Designing a minibinder against PhnG

The target is PhnG, a subunit of the carbon-phosphorus lyase core complex from Pseudomonadota.

Target sequence: MTSMRAVGQGDDDRVEARRSWLGVLARAPRDELEAAFAHVPECPEHRFLRQPEIGLVMVQGRAGGSGNAFNLGEMTVTRCALQLADGTVGLGYVQGRDRRRAEIAAILDALLQVPERHADLEKVVLAPLAAAQAARRDARSRKAASTKVEFFTMVRGDNPQ

Starting binder sequence: DEDAEAEAIARRIAEGLEGVGPAIAEDLGFDEEDFEKIEVRPSVRRDGDEVFIDMVVIFRAKQ

Structure prediction before any mutation:
């Protein structure tokens, strides 16, 4: 196991890591992204490949057995792409109408790809955002489970022994 | 050259779009565990010096 990780599949590992942090950035609310962006003392020089743009994403489902996709609806998103002076491409893609979130996410995505910046930004940007998101998921799951148990107990009418 | 660079830029954007699927599921109130897969199908096009970014998100039911 350890030797397989040491072999290094650079592009695949890098792509997987980036997919993970893009999910973290996409989930981050505006105030958390602004706080995270405060750790970037100078906004890096960049050019937009796509200025922040509000648009729609098609959401589809695929029923088991049928194999055919069907439309579930559309979701408002804001998306942005930019390129740093060194050619690094940053992507921001967030739910809702928030050009600033998309812009910050794109800058942070780009900076996370810069080797000299990655370890620090992972620590001061990604780790705190991911921790907050995990806490919110855990609180949501506990609440849902508690409500379900209380409902079944009420329906049976024979609480507790 | 320019064509190779443009293709690489589009590929990097498309690869990144895969990472936003779970966030979309969360915003819709879905649990990732309820699905076999959340599939992202990116569409990235060039028009002059701009890039147009779109995607379709597909929730695949468990079999």
């Amino acid at each position: 196991m350890t030797s397989m990780r040491a072999v290094g599949q650079g592009d695949d590992d890098r792509v997987e890591a980036r997919r993970s942090w893009l999910g973290v950035l996409a989930r981050a609310p505006r105030d958390e992204l602004e706080a995270a962006f405060a750790h970037v003392p100078e906004c890096p020089e960049h050019r937009f490949l796509r200025q922040p743009e509000i648009g729609l994403v098609m959401v589809q489902g695929r029923a088991g057995g049928s194999g055919n996709a069907f439309n579930l609806g559309e979701m408002t998103v804001t998306r942005c792409a930019l390129q740093l002076a060194d050619g690094t491409v940053g992507l921001g893609y967030v739910q809702g109408r928030d050009r600033r979130r998309a812009e910050i996410a794109a800058i942070l995505d780009a900076l996370l790809q810069v080797p000299e910046r990655h370890a620090d930004l992972e620590k001061v940007v990604l780790a705190p955002l991911a921790a907050a998101q995990a806490a919110r998921r855990d609180a949501r799951s506990r609440k849902a489970a508690s409500t379900k148990v209380e409902f079944f107990t009420m329906v049976r009418g024979d609480n507790p022994q | 050259d320019e064509d190779a660079e443009a293709e690489a830029i589009a590929r990097r954007i498309a690869e990144g779009l895969e990472g936003v699927g779970p966030a979309i599921a969360e915003d819709l109130g879905f649990d990732e565990e309820d699905f076999e897969k959340i599939e992202v199908r990116p569409s990235v096009r060039r028009d002059g010096d701009e890039v147009f970014i779109d995607m379709v998100v597909i929730f695949r039911a468990k079999q």

All the structures and binding effects described here are computed predictions, and none has been measured.

We begin with F52->Y, in the binder's second strand, and predicted binding is about the same. Tyrosine lies against the target's R50 just as phenylalanine does, and its hydroxyl finds no new partner. The starting design remains our reference, the best design so far, on which the next substitution is made.

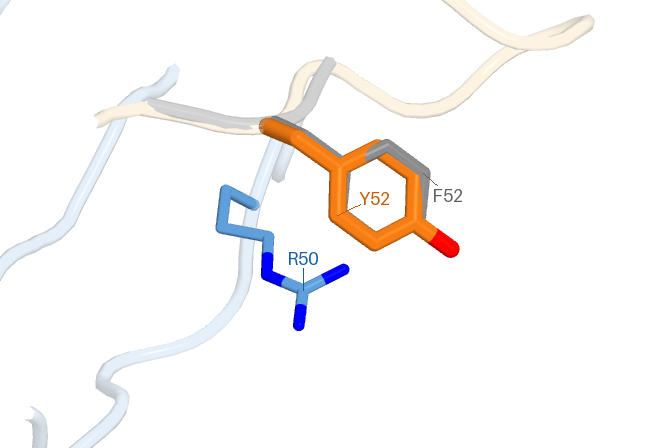
F52->Y beside the target's R50, with the old side chain in gray, the new one in orange and target residues in blue. Dashes in these pictures mark polar contacts in a single prediction; the discussion ignores those that don't recur across predictions.

Round two tries F59->L, further along that strand, and predicted affinity increases. Phenylalanine touches the target's V59, while leucine reaches L72 and F151 as well and keeps the backbone hydrogen bonds to Q60 and R62. A smaller, branched side chain probably settles more easily into this hydrophobic patch. This design becomes the reference.

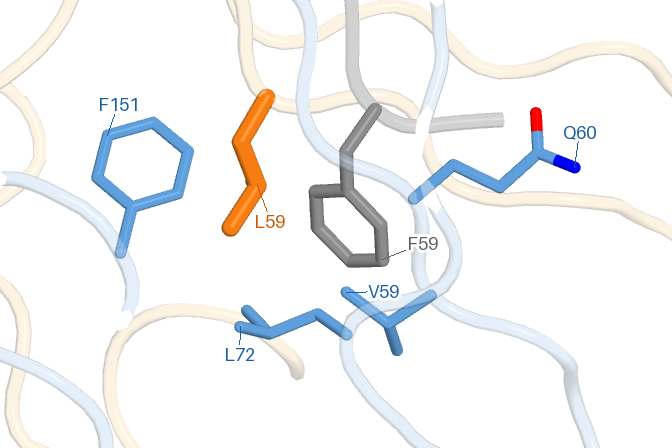
F59->L with the target's V59, Q60, L72 and F151.

Next comes F35->R, in a binder loop, which leaves predicted binding essentially unchanged. Phenylalanine rests against the target's F151, whereas arginine finds no lasting partner. That aromatic contact appears to be dispensable, and the reference stays as it is.

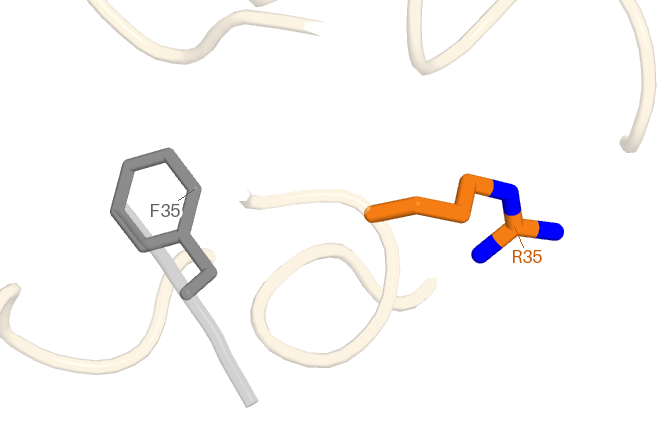
F35->R, with the old binder laid onto the new pose and no target residue near enough to draw.

In round four we have V20->M, in the binder's first helix. The predicted effect is negative. Valine sits against the target's A26 and Y93; methionine keeps Y93 but trades A26 for L22, and the binder's E18 comes away from the target's R19. The longer chain may fit less well beneath the helix, and we keep valine.

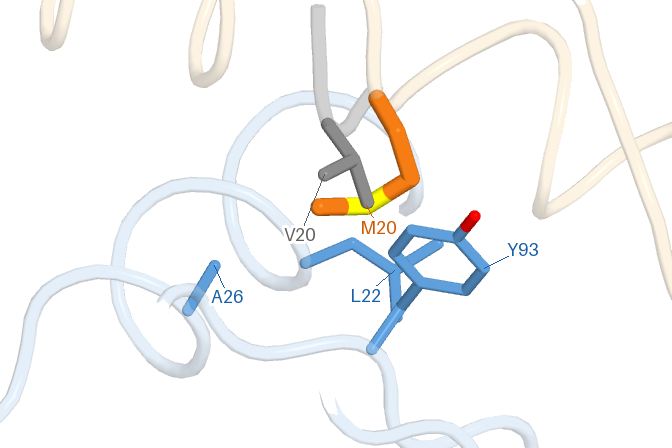
V20->M with the target's L22, A26 and Y93.

Round five returns to the second strand with F52->L, which is predicted to improve binding. Leucine only grazes the target's R50, where the ring lay against it. Elsewhere, the binder's E26 and E50 gain contact with the target's R140 and L49, respectively. The local contacts don't explain the gain, though together with the tyrosine result they suggest that no ring is needed here. The new reference carries both L52 and L59.

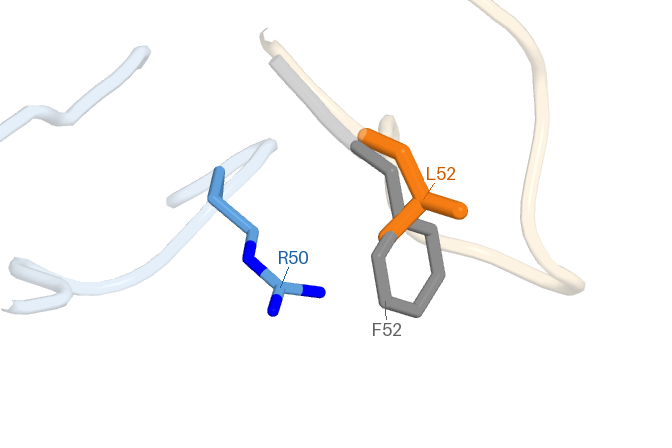
F52->L beside the target's R50.

With F35->Y, back in the loop, the model finds the design about as likely to bind as the reference. Like arginine, tyrosine fails to keep steady contact with the target's F151. Both give up that contact at no clear cost, so this position seems tolerant. F35 stays.

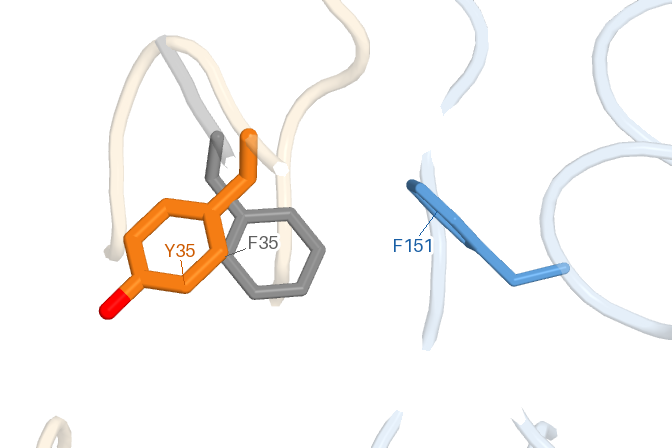
F35->Y near the target's F151.

Round seven is V57->I, in the binder's second strand, and predicted binding is weaker. The backbone hydrogen bonds to the target's M58 and Q60 survive, and the added carbon touches the target's own V57. But the binder's E26, D27 and F30 lose their packing against the target's R140, M75 and F151, respectively. Perhaps even this much extra bulk shifts the binder, and the substitution is dropped.

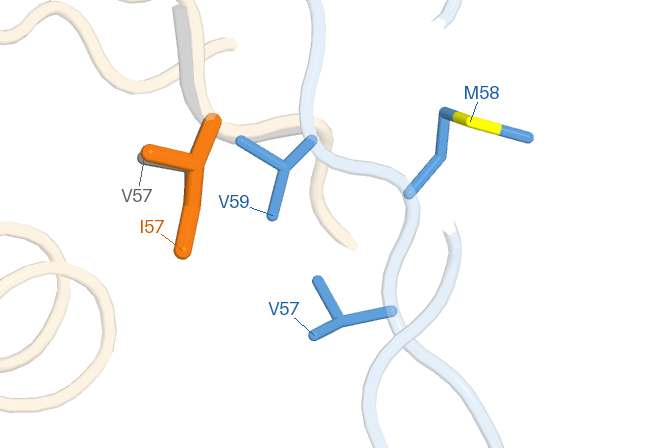
The binder's V57->I with the target's V57, M58 and V59.

Now take E26->P, in the first helix. Predicted affinity decreases sharply. Glutamate forms salt bridges with the target's R27, R137 and R140, while proline merely brushes R27. The binder's D31 also loses its salt bridges to the target's R140 and K148. Proline removes a well-placed charge and probably distorts the helix too, and this round cannot separate those effects. We keep E26.

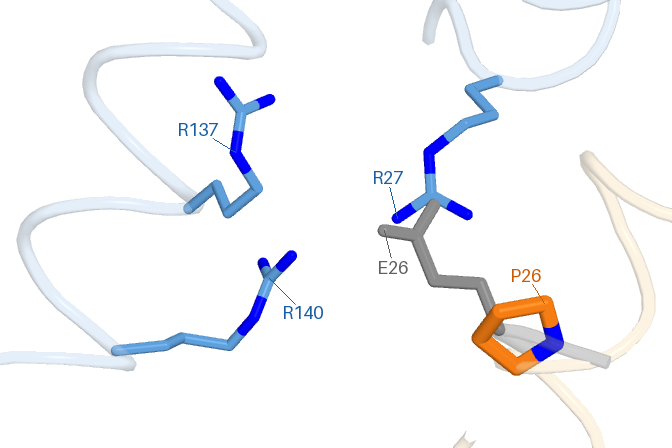
E26->P with the target's R27, R137 and R140.

Round nine, G19->F in the same helix, is predicted to impair binding. Glycine lightly touches the target's R19, L22 and G23, and the new ring presses against R18, R19 and L22. The binder's E15 gains a salt bridge to the target's R18, but those from E18 to the target's R19 and from D31 to its R140 disappear. The ring may act as a wedge between closely spaced helices, so more contact need not mean a better fit. Glycine is retained.

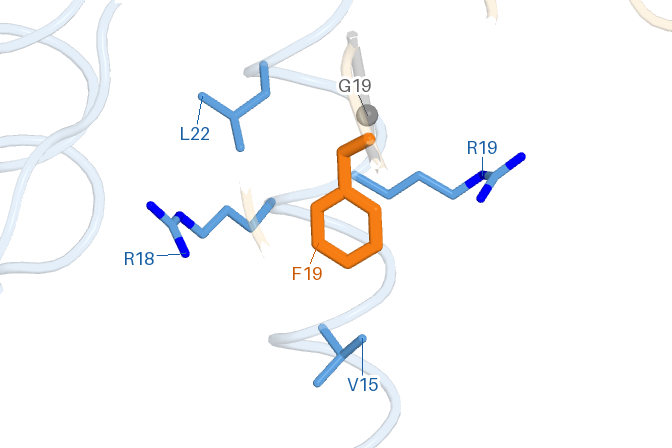
G19->F with the target's V15, R18, R19 and L22.

Round ten repeats V20->M, now on the reference that includes L52, and the design is less likely to bind, by the model. Methionine again adds the target's L22 to valine's contact with Y93, and this time the binder's D31 loses its salt bridge to the target's R140. The same outcome in both backgrounds suggests that the site prefers the compact valine, which stays.

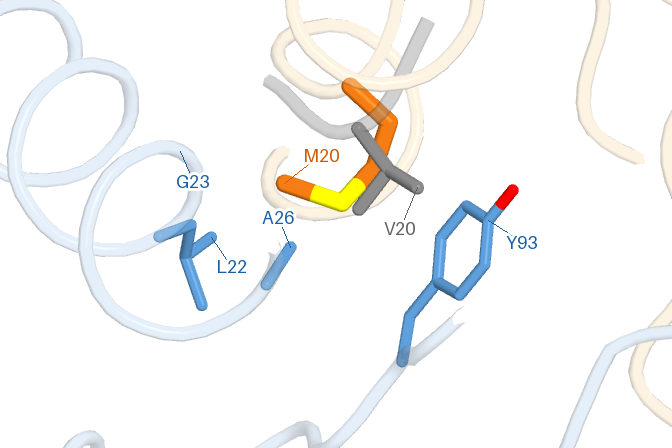
V20->M with the target's L22, G23, A26 and Y93.

For I58->T, in the second strand, the predicted effect is neutral. Both side chains only skim the target's Q60 and R62, and both are branched near the backbone, which suits a strand. With so little contact, polarity seems to matter little. The reference is unchanged.

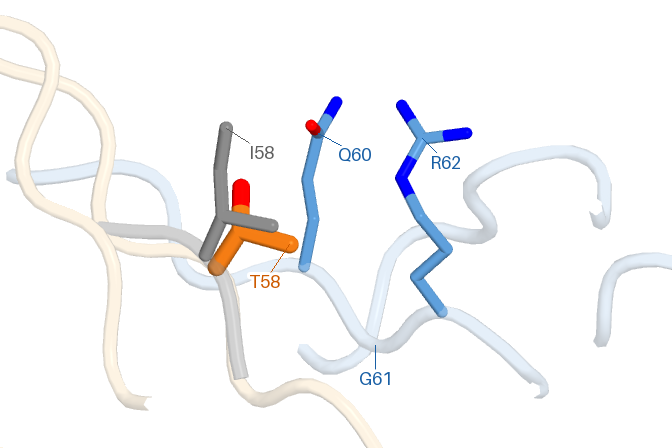
I58->T with the target's Q60, G61 and R62.

Round twelve makes G16->A, in the first helix, and predicted affinity decreases. Alanine, like glycine, makes only glancing contact with the target's R18, L22 and L91. Nearby, however, the binder's R12 loses its hold on the target's R18 and V89, and I13 leaves the target's A81. Alanine usually favors a helix, but here its methyl group may push the helix off the surface. We keep G16.

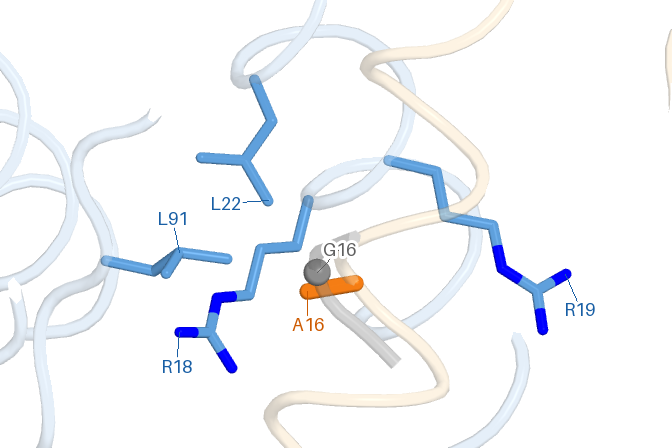
G16->A with the target's R18, R19, L22 and L91.

Further along the helix comes I24->F, and predicted binding is much weaker. Isoleucine meets the target's V57, whereas the ring spreads across M75, V77, Y93, V94 and Q95. Meanwhile the binder's E26 loses its salt bridge to the target's R140, and E50 parts from the target's L49. The likely reading is that the ring is too large and displaces the binder. I24 remains.

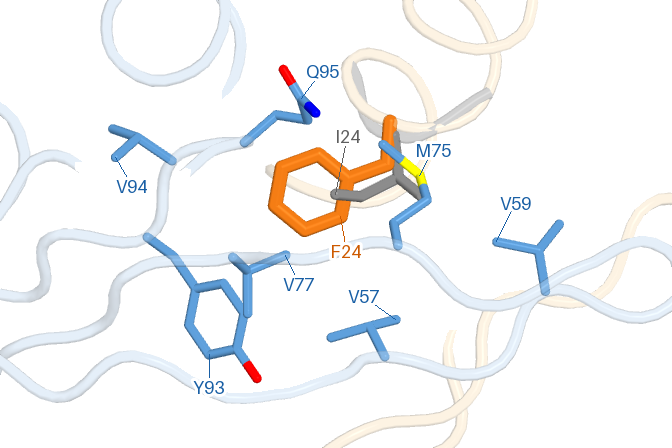
I24->F with the target's V57, V59, M75, V77, Y93, V94 and Q95.

Round fourteen brings F30->M, in the loop after that helix, with a negative predicted effect. Phenylalanine lies against the target's F151, with a backbone hydrogen bond to R140. Methionine keeps neither and just grazes L72, and the binder's E26 and D31 lose their salt bridges to the target's R140. The ring probably anchors the loop and so positions the acidic residues around it. The reference keeps F30.

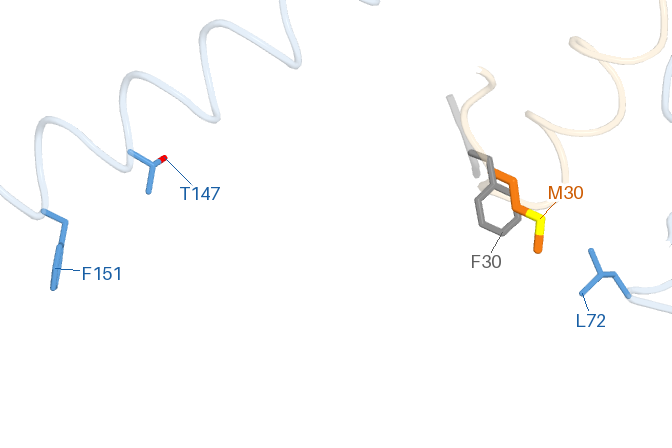
F30->M with the target's L72, T147 and F151.

Then I13->Y, in the first helix, is predicted to impair binding severely. Isoleucine nestles against the target's A81 and V89. Tyrosine keeps V89 and gains a backbone hydrogen bond with R18, but loses A81. The binder's R12 also loses the target's R18 and V89, and L17 loses the target's L91. A large ring with a polar tip seems to unsettle this hydrophobic seam, and isoleucine stays.

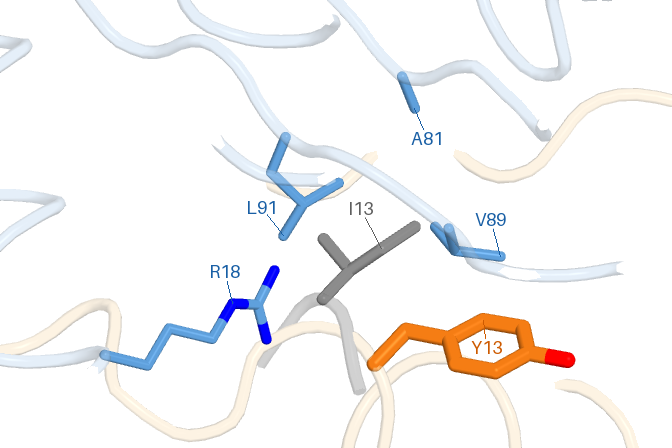
I13->Y with the target's R18, A81, V89 and L91.

Round sixteen tries E5->G, near the start of the helix. By the model, this design is less likely to bind. Glutamate has only a faint contact with the target's Q83, and glycine has no stable one, which explains little. Glycine's flexibility may loosen the helix, and we do not carry it forward.

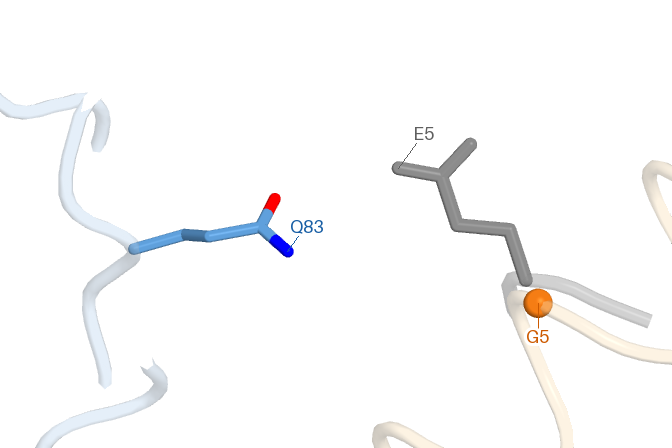
E5->G near the target's Q83.

With V56->R, in the second strand, predicted affinity hardly moves. Arginine lies against the target's M58 and Q60 as valine does, presumably using the hydrocarbon part of its chain, and its charge forms no salt bridge. The reference keeps valine.

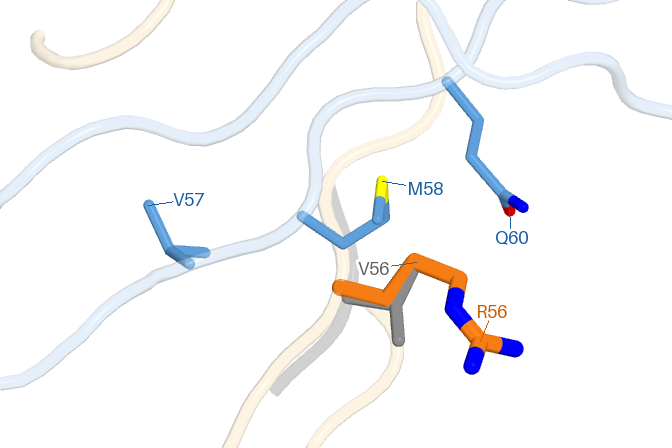
V56->R with the target's V57, M58 and Q60.

Round eighteen is E5->I, at the start of the first helix, and predicted binding is about the same. Isoleucine, like glycine, gives up the faint contact with the target's Q83, but at no evident cost. That supports the idea that glycine's penalty comes from the binder's own helix. E5 stays.

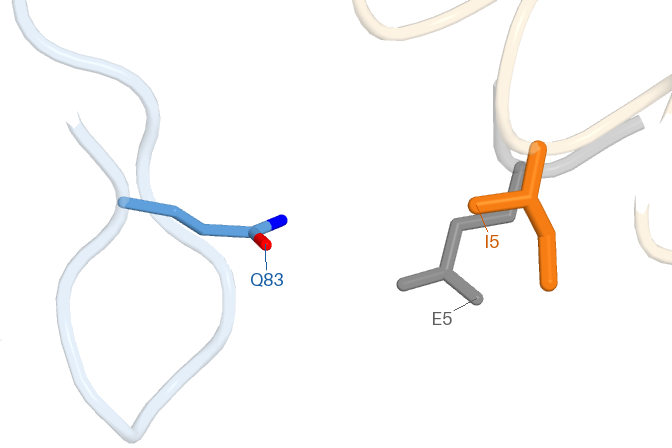
E5->I near the target's Q83.

The best design overall is the reference from round five, carrying F59->L and F52->L. Its predicted binding is much stronger than that of the starting design, and its interface is modelled with confidence.

Final binder sequence: DEDAEAEAIARRIAEGLEGVGPAIAEDLGFDEEDFEKIEVRPSVRRDGDEVLIDMVVILRAKQ

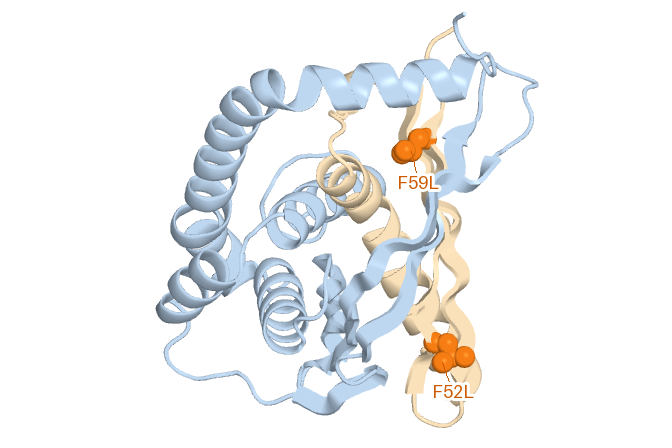
The whole final complex, with the target in pale blue, the binder in pale orange and the side chains that differ from the start as orange spheres.

So what does PhnG want from a binder? The predictions favor a strand that pairs with the target's sheet, through backbone hydrogen bonds from the binder's V51, V57, L59 and A61 to the target's L49, M58, Q60 and R62. Along that strand they prefer leucine to phenylalanine at 59, beside the target's V59 and L72, leucine to an aromatic ring at 52, and valine to isoleucine at 57.

Along the binder's helix, they favor compact hydrophobic side chains: I13 against the target's A81 and V89, V20 against its Y93, and I24 against its V57, with glycine at 16 and 19, where room appears scarce. Beyond these, they favor keeping the binder's F30 ring against the target's F151, and acidic E26 facing the target's R27, R137 and R140. The binder's D31 and D34 add modelled salt bridges to this basic surface, though neither is varied here. Binder positions 35, 56 and 58 tolerate the replacements tried.

What the predictions discourage is proline at 26, glycine at 5 and, most consistently, extra bulk on the helix face that meets the target, where new contacts repeatedly come at the expense of existing ones.